The starting design is a nanobody, a single antibody domain of 118 residues, set against a DUF4280 domain-containing protein from Eubacteriales. Everything below, poses and rankings alike, comes from calculation; nothing has been measured, and whether any of these designs really binds is unknown.

Target sequence: MEKNIRDGAIIYCTLGTCKSKLIIPKEKNARINGEGQAVISDNVVGVNITNFCSCTRSSPPIPCTPLIILKWQLADKKHKIEGELAILDKCILPCLNGGIIKIEKSGQIKE

Starting design: EVQLQESGGGLVQAGGSLRLSCAASGSIGSYDIMGWYRQAPGKQREVVAVIANDGNTKYVDSVKGRFTISRDNAKNTVYLQMNSLKPEDTAVYYCNVKNVLDPAKQEWGKGTLVTVSS

Predicted structure:
């Protein structure tokens, strides 16, 4: 099932020791309902992405310092928000330190 | 299996330019992020620039406006045009290819030395 990703989505890194939240600032994308929908450019450390505690690329683990230079991958070209590709639950964000950031929960409110 | 061959390194005076090339050969179909990294003596290897199959690029802040990454998909070759070189750019420069879906799946070149004299 492919779900659109919203502010507060639960994300993790395959080499990380904790989960994190995807942050979509209210002003980042003009929003019809005020809810932040994630797009593939929501890849900025210190804005959208914080860290995943420690990184197991080293033994013992070292502090996670995400190195993110690429946009979210595997987006569907037909799903756009304001002309930019929306992030779906299948999307990944490569960390050039070797981990892959993935989406665990979409941030959507379930009924 | 992928093999990477760098060329274009050397000695240059500050303010000068160099162009690095890296040709990829072999089974490159699963590698679609190409990039340049550098390692100065006593420092950790750091990213310089990356370019994806779709042409999207990213640069470390210290080289923005001075370095340009490009690729020729027909030749499976990535280039780094380095302008306005500074002594701080002195390092061994490594070509790298990564799988976009699994960036731990990667290959490195042997490196080419760039020395920028003051």
């Amino acid at each position: 099932m492919e779900k659109n990703i919203r502010d507060g989505a639960i994300i993790y890194c395959t080499l990380g020791t904790c989960k994190s939240k995807l942050i979509i600032p209210k002003e980042k994308n003009a929003r019809i309902n005020g809810e932040g929908q994630a797009v593939i450019s929501d890849n900025v450390v210190g804005v959208n992405i914080t860290n995943f505690c420690s990184c197991t690329r080293s033994s013992p683990p070292i502090p996670c310092t995400p190195l993110i230079i690429l946009k979210w991958q595997l987006a569907d070209k037909k799903h756009k928000i304001e002309g930019e590709l929306a992030i779906l639950d299948k999307c990944i964000l490569p960390c050039l330190n070797g981990g892959i950031i993935k989406i665990e929960k979409s941030g959507q409110i379930k009924e | 299996e992928v093999q990477l061959q760098e060329s274009g390194g050397g000695l240059v005076q500050a303010g000068g330019s160099l162009r690095l090339s890296c040709a990829a050969s072999g089974s490159i179909g699963s590698y679609d992020i190409m990039g340049w990294y550098r390692q100065a003596p006593g420092k950790q290897r750091e990213v310089v620039a990356v370019i994806a199959n779709d042409g999207n690029t990213k640069y470390v802040d210290s080289v923005k406006g001075r370095f340009t990454i490009s690729r020729d998909n027909a030749k499976n070759t990535v280039y780094l045009q380095m302008n306005s070189l500074k002594p701080e750019d002195t390092a061994v420069y490594y070509c790298n290819v990564k799988n976009v879906l699994d960036p731990a799946k990667q290959e490195w070149g042997k490196g080419t030395l760039v020395t920028v004299s003051s």

Numbering simply counts along each chain. In the computed pose, the nanobody sits on a largely greasy patch of the target, made of loop residues such as Leu67, Ile69, Leu70, Leu74, Ile92 and Leu96 and strand residues such as Pro94 and Ile100. The binder's Ile33, in CDR1, rests on the target's Leu70. From the framework, Val47 covers Leu67. In CDR2, Val50 touches Ile69 and Leu96, and Lys58 lies along Ile69. CDR3 supplies the rest: Lys98 meets Leu96, Val100 meets Gln73, Leu101 meets Leu74 and Ile92, and Pro103 meets Pro94 and Ile100. Each candidate below alters the running best, and replaces it only if it ranks better.

What happens when a candidate combines Val50Thr in CDR2 with Asp102Ile and Pro103Val in CDR3?

Prediction: the modelled interface deteriorates badly, and the starting design remains the running best. Val50 had been lying against the target's Ile69 and Leu96, Pro103 against Pro94 and Ile100, and Asp102 had only a marginal touch on Ile100. With all three changed, the model no longer settles on a trustworthy placement, so no new contacts can be read. Thr50 may contribute, since it puts a polar group where a greasy one met greasy neighbors, but the three substitutions are not separated.

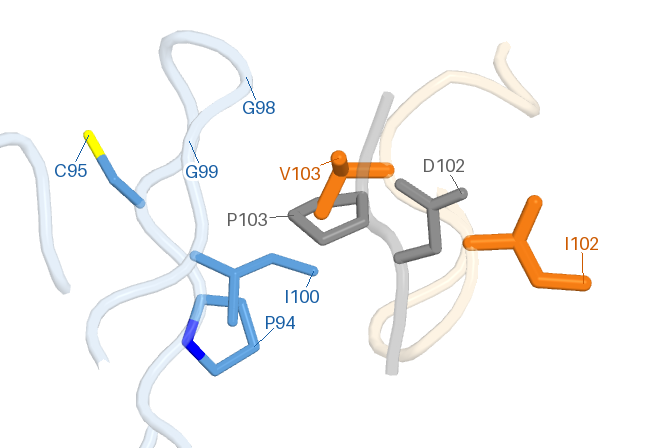
Close-up of Pro103Val and Asp102Ile, with the old side chains gray, the new ones orange and the target's Pro94, Cys95, Gly98, Gly99 and Ile100 blue. Dashes in these pictures mark polar contacts in a single prediction; a bond that most other predictions lack is treated as absent in the text.

How does the starting design respond to Ile33Leu in CDR1 together with Lys98Glu in CDR3?

Prediction: this candidate ranks far worse and is set aside. Ile33 had packed against the target's Leu70, and Lys98 against Leu96. Neither replacement can be placed with confidence. Leucine is as greasy as isoleucine, so the reversed charge at 98 is perhaps the harsher change, though the pair leaves that open.

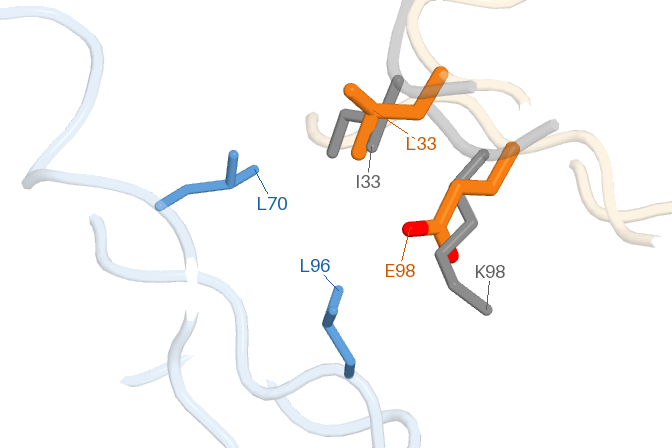
Close-up of Ile33Leu and Lys98Glu, with the target's Leu70 and Leu96 drawn.

Could larger side chains serve here, with Lys58Arg in CDR2 and Pro103Tyr and Ala104Arg in CDR3?

Prediction: the calculation disfavors the trio, and the running best is unchanged. Before, Lys58 lay on the target's Ile69, Pro103 on Pro94 and Ile100, and Ala104 just grazed Gly98. Afterwards the pose is too uncertain to assign contacts. Tyr103 and Arg104 are much bulkier than what they replace and may crowd the site, but nothing here isolates either one.

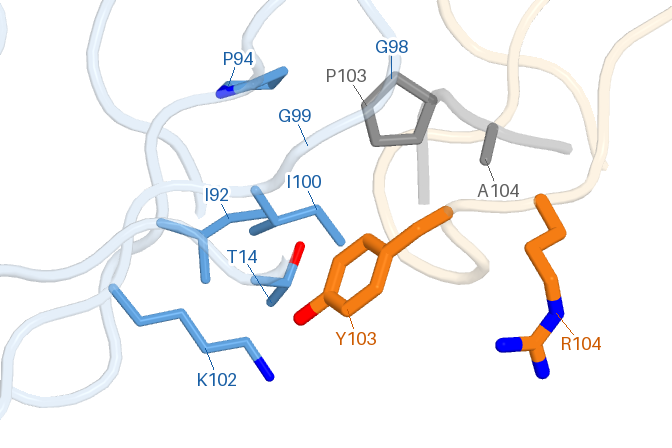
Close-up of Pro103Tyr and Ala104Arg, laid onto the earlier design's pose, with the target's Thr14, Ile92, Pro94, Gly98, Gly99, Ile100 and Lys102 drawn.

What if three CDR3 positions change at once, through Lys98Leu, Leu101Ser and Ala104Arg?

Prediction: binding is reduced, and the candidate is dropped. Lys98 had covered the target's Leu96, Leu101 had reached Leu74 and Ile92, and Ala104 had lightly touched Gly98. The new arrangement is not predicted reliably. Ser101 is smaller and more polar than leucine, so it probably offers less to greasy neighbors, yet the blame could be shared among all three.

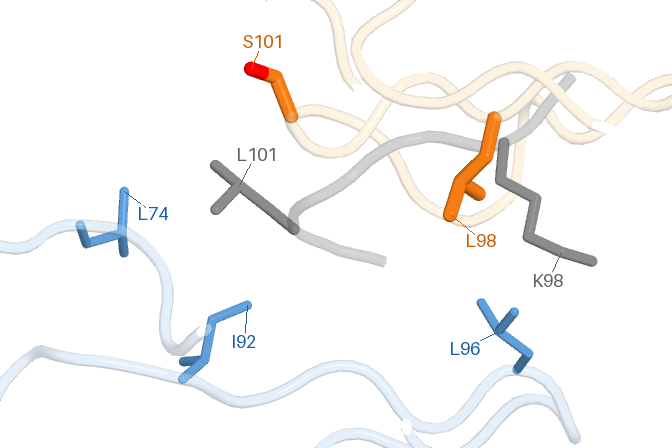
Close-up of Leu101Ser and Lys98Leu, laid onto the earlier design's pose, with the target's Leu74, Ile92 and Leu96 drawn.

What does Lys58Thr, a lone substitution in CDR2, do to the starting design?

Prediction: it ranks worse, and this time a single residue accounts for the result. Lys58 had laid its long side chain along the target's Ile69. Threonine is much shorter and may not cover that residue as well. The model gives no dependable pose for the variant, so the lost cover is an inference.

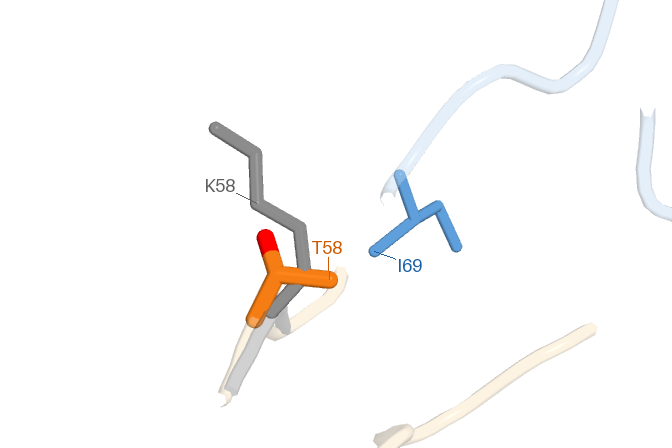
Close-up of Lys58Thr, laid onto the earlier design's pose, with the target's Ile69 drawn.

Both ends of the CDR3 contact region change in the next candidate, through Lys98Arg and Ala104Asp. Where does that leave the interface?

Prediction: the pair is disfavored by the calculation and not kept. The pose can be read, and it shows a trade. Arg98 gives up the packing of Lys98 on the target's Leu96 but forms a hydrogen bond to that residue's backbone, while the binder's Gln44 gains one to Ser58. Meanwhile Leu101 leaves Ile92, Pro103 leaves Pro94, and Asp104 finds no lasting partner. The new polar contacts apparently do not repay the lost greasy ones.

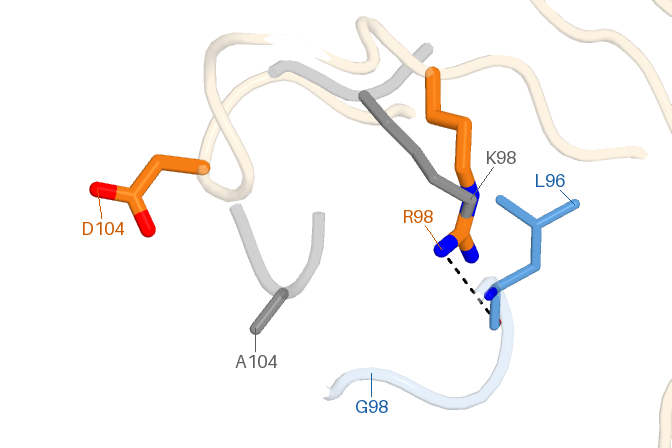
Close-up of Lys98Arg and Ala104Asp, with the target's Leu96 and Gly98 drawn.

How do Ile33Arg in CDR1, Lys58Ile in CDR2 and Pro103Ala in CDR3 fare together?

Prediction: the trio is expected to be severely damaging, and the starting design still stands. It disturbs three contacts at once: Ile33 on the target's Leu70, Lys58 on Ile69, and Pro103 on Pro94 and Ile100. No convincing pose replaces them. Arg33 would bring a positive charge to a greasy spot, a plausible source of trouble, although the other two changes may matter as well.

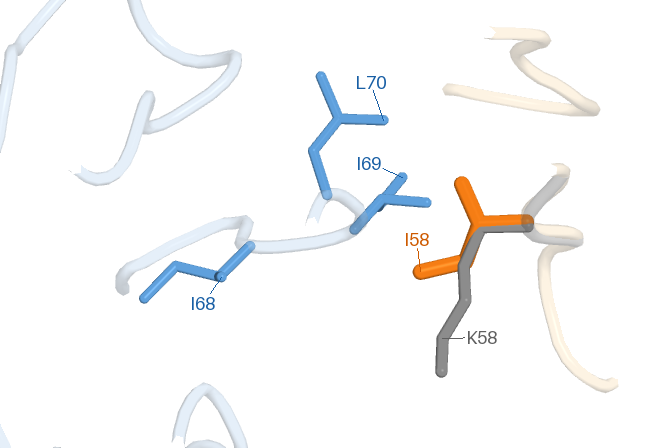
Close-up of Lys58Ile, laid onto the earlier design's pose, with the target's Ile68, Ile69 and Leu70 drawn.

What follows from Asp102Pro, made alone in CDR3?

Prediction: the modelled interface improves, and Pro102 is carried forward into a new running best. The residue itself hardly meets the target: Asp102 only grazed Ile100, and Pro102 has no stable contact. The differences lie elsewhere. Ile33 and Ala52 now pack on the target's Ile69 and Lys58 on Ile68, while Leu101 loses Ile92 and Pro103 loses Pro94. Proline is rigid and uncharged, so it may act by shaping the loop rather than by touching the target.

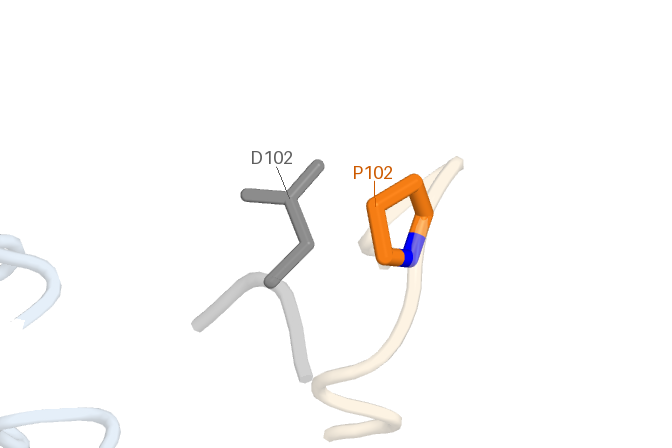
Close-up of Asp102Pro, with the old binder laid onto the new pose and no target residue close enough to be drawn.

Can positions away from the contact surface matter, as in Met34Leu in CDR1, Asn53Ser in CDR2 and Gln106Asn in CDR3?

Prediction: the candidate ranks worse and is not adopted. None of the three residues holds a steady contact with the target, before or after. The one recorded loss is indirect: Lys98 no longer packs on the target's Leu96. The contacts do not show which substitution causes this, or whether it explains the whole decline.

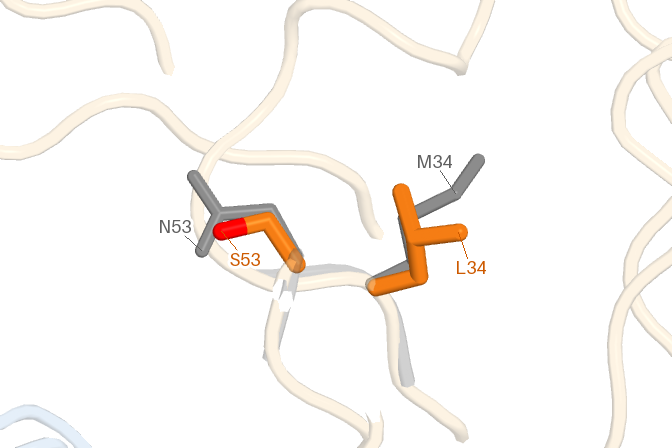
Close-up of Met34Leu and Asn53Ser, with no target residue close enough to be drawn.

What becomes of the running best when Ile33Glu in CDR1 is joined by Ala52Phe in CDR2?

Prediction: binding is greatly reduced, and both are discarded. In the running best, Ile33 packs on the target's Ile69, Leu70 and Leu96, and Ala52 sits against Ile69. The variant yields no reliable placement. Glu33 would set a negative charge among greasy residues, and Phe52 is far larger than alanine; either could be harmful, and the pair does not say which.

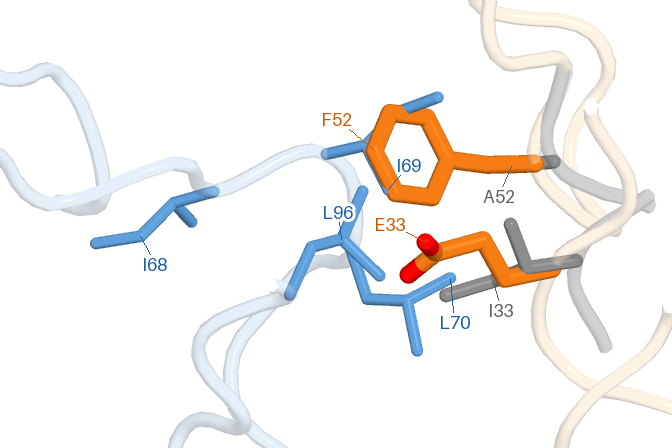
Close-up of Ile33Glu and Ala52Phe, laid onto the earlier design's pose, with the target's Ile68, Ile69, Leu70 and Leu96 drawn.

Two neighbors in CDR2 change next, as Asn56Met and Thr57Trp. What do bigger side chains do here?

Prediction: they are disfavored, and the running best keeps Asn56 and Thr57. The side chain of Asn56 had made a hydrogen bond to the backbone of the target's Ile69 as well as packing on that residue. Met56 only skims it. Thr57 had a faint touch on Ile69, and Trp57 has nothing lasting. The added bulk seems to find no place to settle, though the two effects remain entangled.

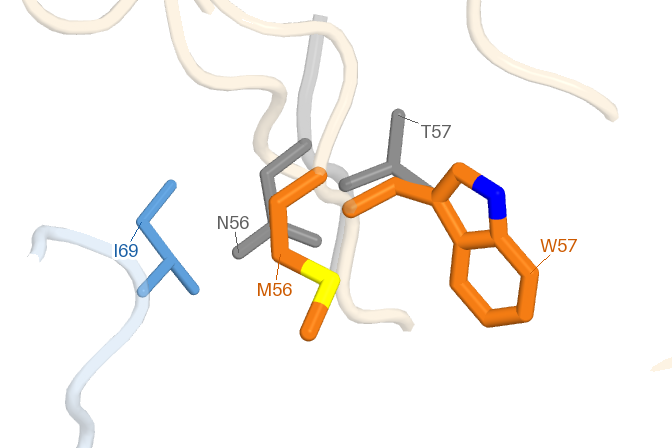
Close-up of Asn56Met and Thr57Trp, with the target's Ile69 drawn.

What does Ala52Asp do on its own, in the middle of CDR2?

Prediction: this one substitution is strongly damaging, and it is rejected. Ala52 had been packing on the target's Ile69. With aspartate the model loses confidence in the pose altogether. A negative charge is a poor match for a greasy isoleucine, which is the likeliest reading.

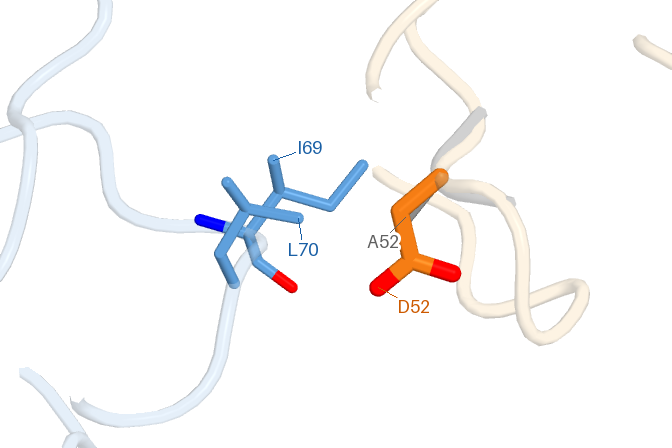
Close-up of Ala52Asp, laid onto the earlier design's pose, with the target's Ile69 and Leu70 drawn.

How does the running best take Ile33Val in CDR1 with Pro103Glu in CDR3?

Prediction: the pair is advantageous, and both substitutions join the running best. Val33 keeps all the partners Ile33 had, the target's Ile69, Leu70 and Leu96. Position 103 has no steady contact in this pose, either as proline or as glutamate. The contacts therefore do not explain the gain, and it cannot be assigned to one residue. They do show that a slightly smaller greasy side chain still fills the spot at 33.

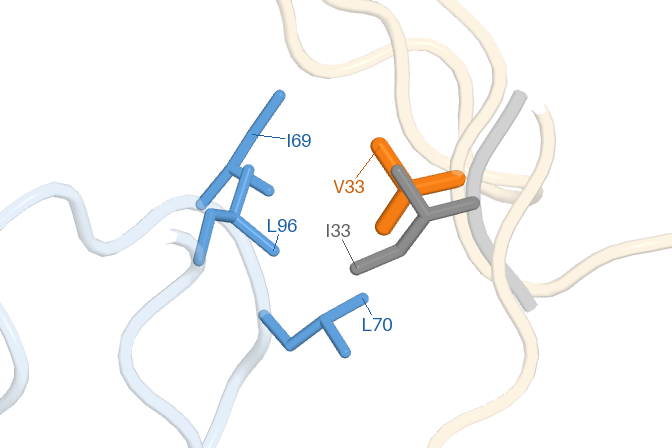
Close-up of Ile33Val, with the target's Ile69, Leu70 and Leu96 drawn.

What if position 102 in CDR3 returns to its original residue, through Pro102Asp?

Prediction: the modelled interface deteriorates sharply, so Pro102 stays. Neither residue holds the target directly. With Asp102, Lys58 gains packing on the target's Ile69 but Lys98 loses Leu96, an exchange that looks too modest for so large a drop. Losing proline's rigidity is a possible cause, and one consistent with the earlier change in the opposite direction.

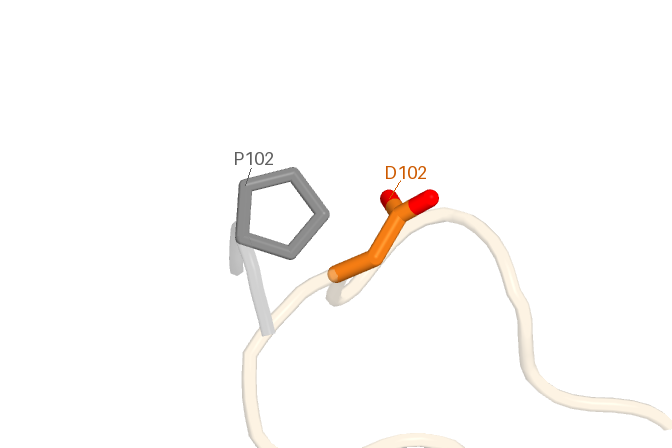
Close-up of Pro102Asp, with no target residue close enough to be drawn.

Does Lys98Arg behave differently in this background, now paired with Gly29Ser in CDR1?

Prediction: the candidate ranks worse and goes no further. Arg98 looks good locally, keeping the packing on the target's Leu96 and adding a hydrogen bond to its backbone. Yet Asn56 loses its hydrogen bond to the backbone of Ile69, and Val100 loses Leu70. Ser29 has no steady contact, as was true of Gly29. One attractive new bond evidently does not guarantee a better whole.

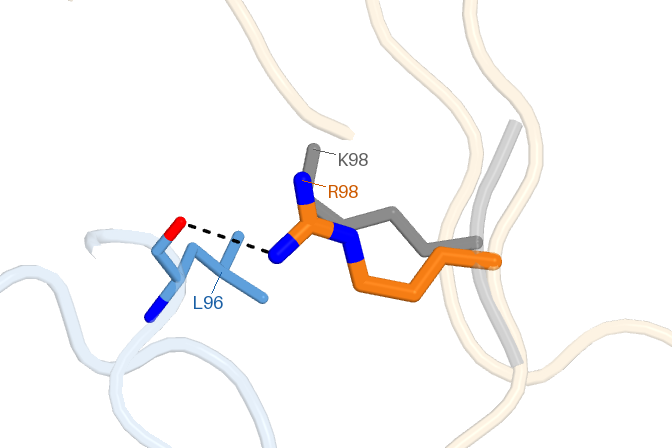
Close-up of Lys98Arg, with the target's Leu96 drawn.

Where do Val50Ala and Asn56Leu in CDR2, together with Lys98Met in CDR3, take the running best?

Prediction: binding is improved, and all three are carried forward. The whole pose shifts. Ala50 keeps the target's Leu96 but drops Ile69; Leu56 packs on Ile69 without the hydrogen bond Asn56 had made; Met98 moves from Leu96 to Pro94. Elsewhere, Tyr37 forms a hydrogen bond to the backbone of Leu96, Val47 reaches Leu96, and Lys58 packs on Ile69. Against that, Val33 loses Leu96, and Val100 loses Leu70 and Pro94. A smaller residue at 50 may allow a closer fit, but the credit belongs to the trio.

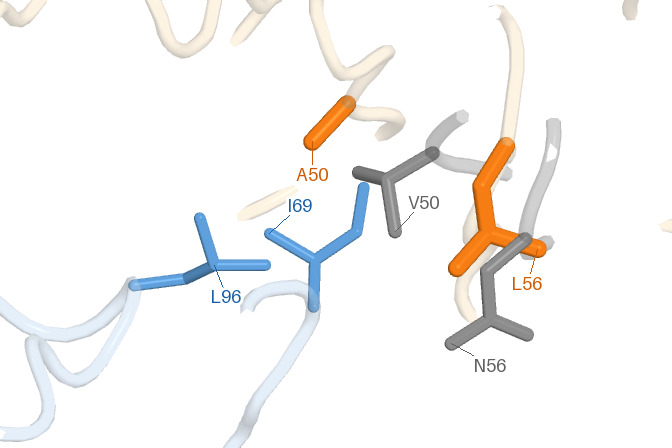
Close-up of Val50Ala and Asn56Leu, with the target's Ile69 and Leu96 drawn.

How much rests on the new leucine in CDR2, if Leu56Ser is made alone?

Prediction: very little, as predicted binding is essentially unchanged; serine is tolerated, but Leu56 is retained. Leu56 had packed on the target's Ile69, which Ser56 scarcely reaches. The binder's Gln44 gains a hydrogen bond to the target's Ser58, which may offset the loss.

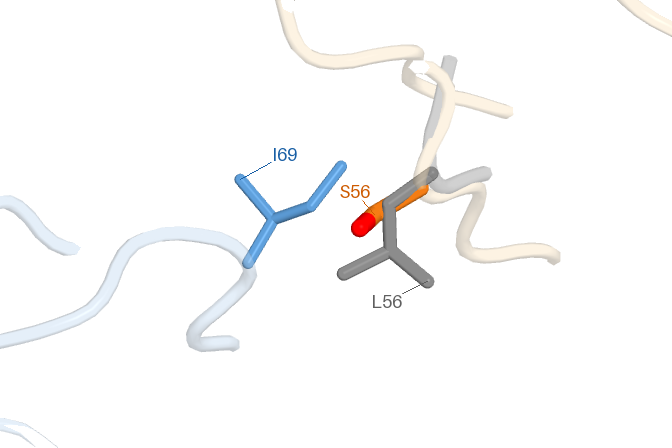
Close-up of Leu56Ser, with the target's Ile69 drawn.

What does Ala50Arg, also a lone CDR2 substitution, do to the running best?

Prediction: it ranks far worse, and Ala50 remains. Ala50 had packed neatly on the target's Leu96, whereas no credible pose emerges with arginine. A long, charged side chain is probably both too big and too polar for this greasy spot.

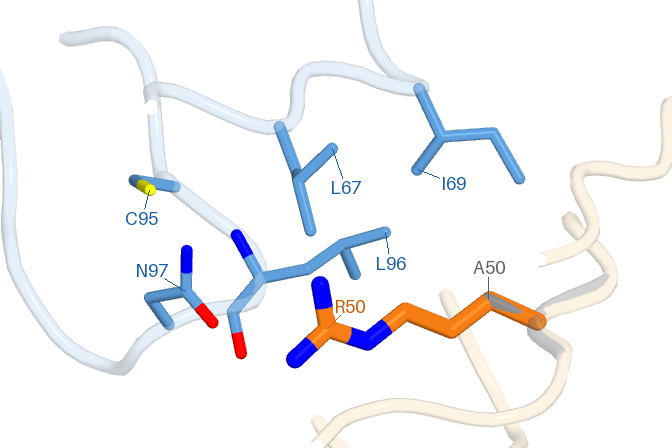
Close-up of Ala50Arg, laid onto the earlier design's pose, with the target's Leu67, Ile69, Cys95, Leu96 and Asn97 drawn.

The overall best is therefore the design carrying Ile33Val, Val50Ala, Asn56Leu, Lys98Met, Asp102Pro and Pro103Glu. It ranks far better than the starting design, and its computed interface is a confident one.

Final design: EVQLQESGGGLVQAGGSLRLSCAASGSIGSYDVMGWYRQAPGKQREVVAAIANDGLTKYVDSVKGRFTISRDNAKNTVYLQMNSLKPEDTAVYYCNVMNVLPEAKQEWGKGTLVTVSS

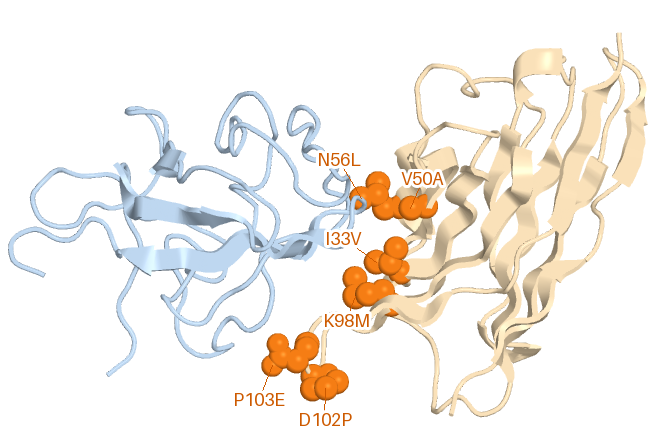
The whole final complex, with the target pale blue, the binder pale orange and the side chains that differ from the start shown as orange spheres.

What this target wants, as far as the predictions go, is a snug, mostly greasy surface. At the center, they favor a compact greasy residue at binder position 33, where valine covers the target's Ile69 and Leu70; arginine and glutamate there appeared only in candidates that ranked far worse. Positions 50 and 52 suit small, uncharged side chains against Leu96 and Ile69. The evidence is firmest here, since Ala50Arg and Ala52Asp each did great damage alone. Lysine at 58 is worth keeping for its reach over Leu67, Ile68 and Ile69, as threonine alone ranked worse. Position 56 is forgiving, with leucine and serine about equal.

From the framework, Val47 packs on Leu67 and Leu96, and Tyr37 holds the backbone of Leu96 with a hydrogen bond. In CDR3, methionine at 98 belongs to a favored trio and rests on Pro94, while arginine at 98 fell short twice, each time in company. Val100 lies on Gln73 and Leu101 on Leu74, so greasy residues are the sensible choice at both, though neither was tested alone. Ala104 packs on Pro94 and Ile100, and the candidates that put arginine or aspartate there all ranked worse, always alongside other changes.

Proline at 102 has the clearest support of any substitution: adding it helped and removing it hurt badly, without any steady contact of its own. Glutamate at 103 came in with a favored pair, so its own share is unknown. Above all, the predictions advise against placing charge or excess bulk in the greasy center, and against judging a substitution by one new hydrogen bond when packing elsewhere may be lost.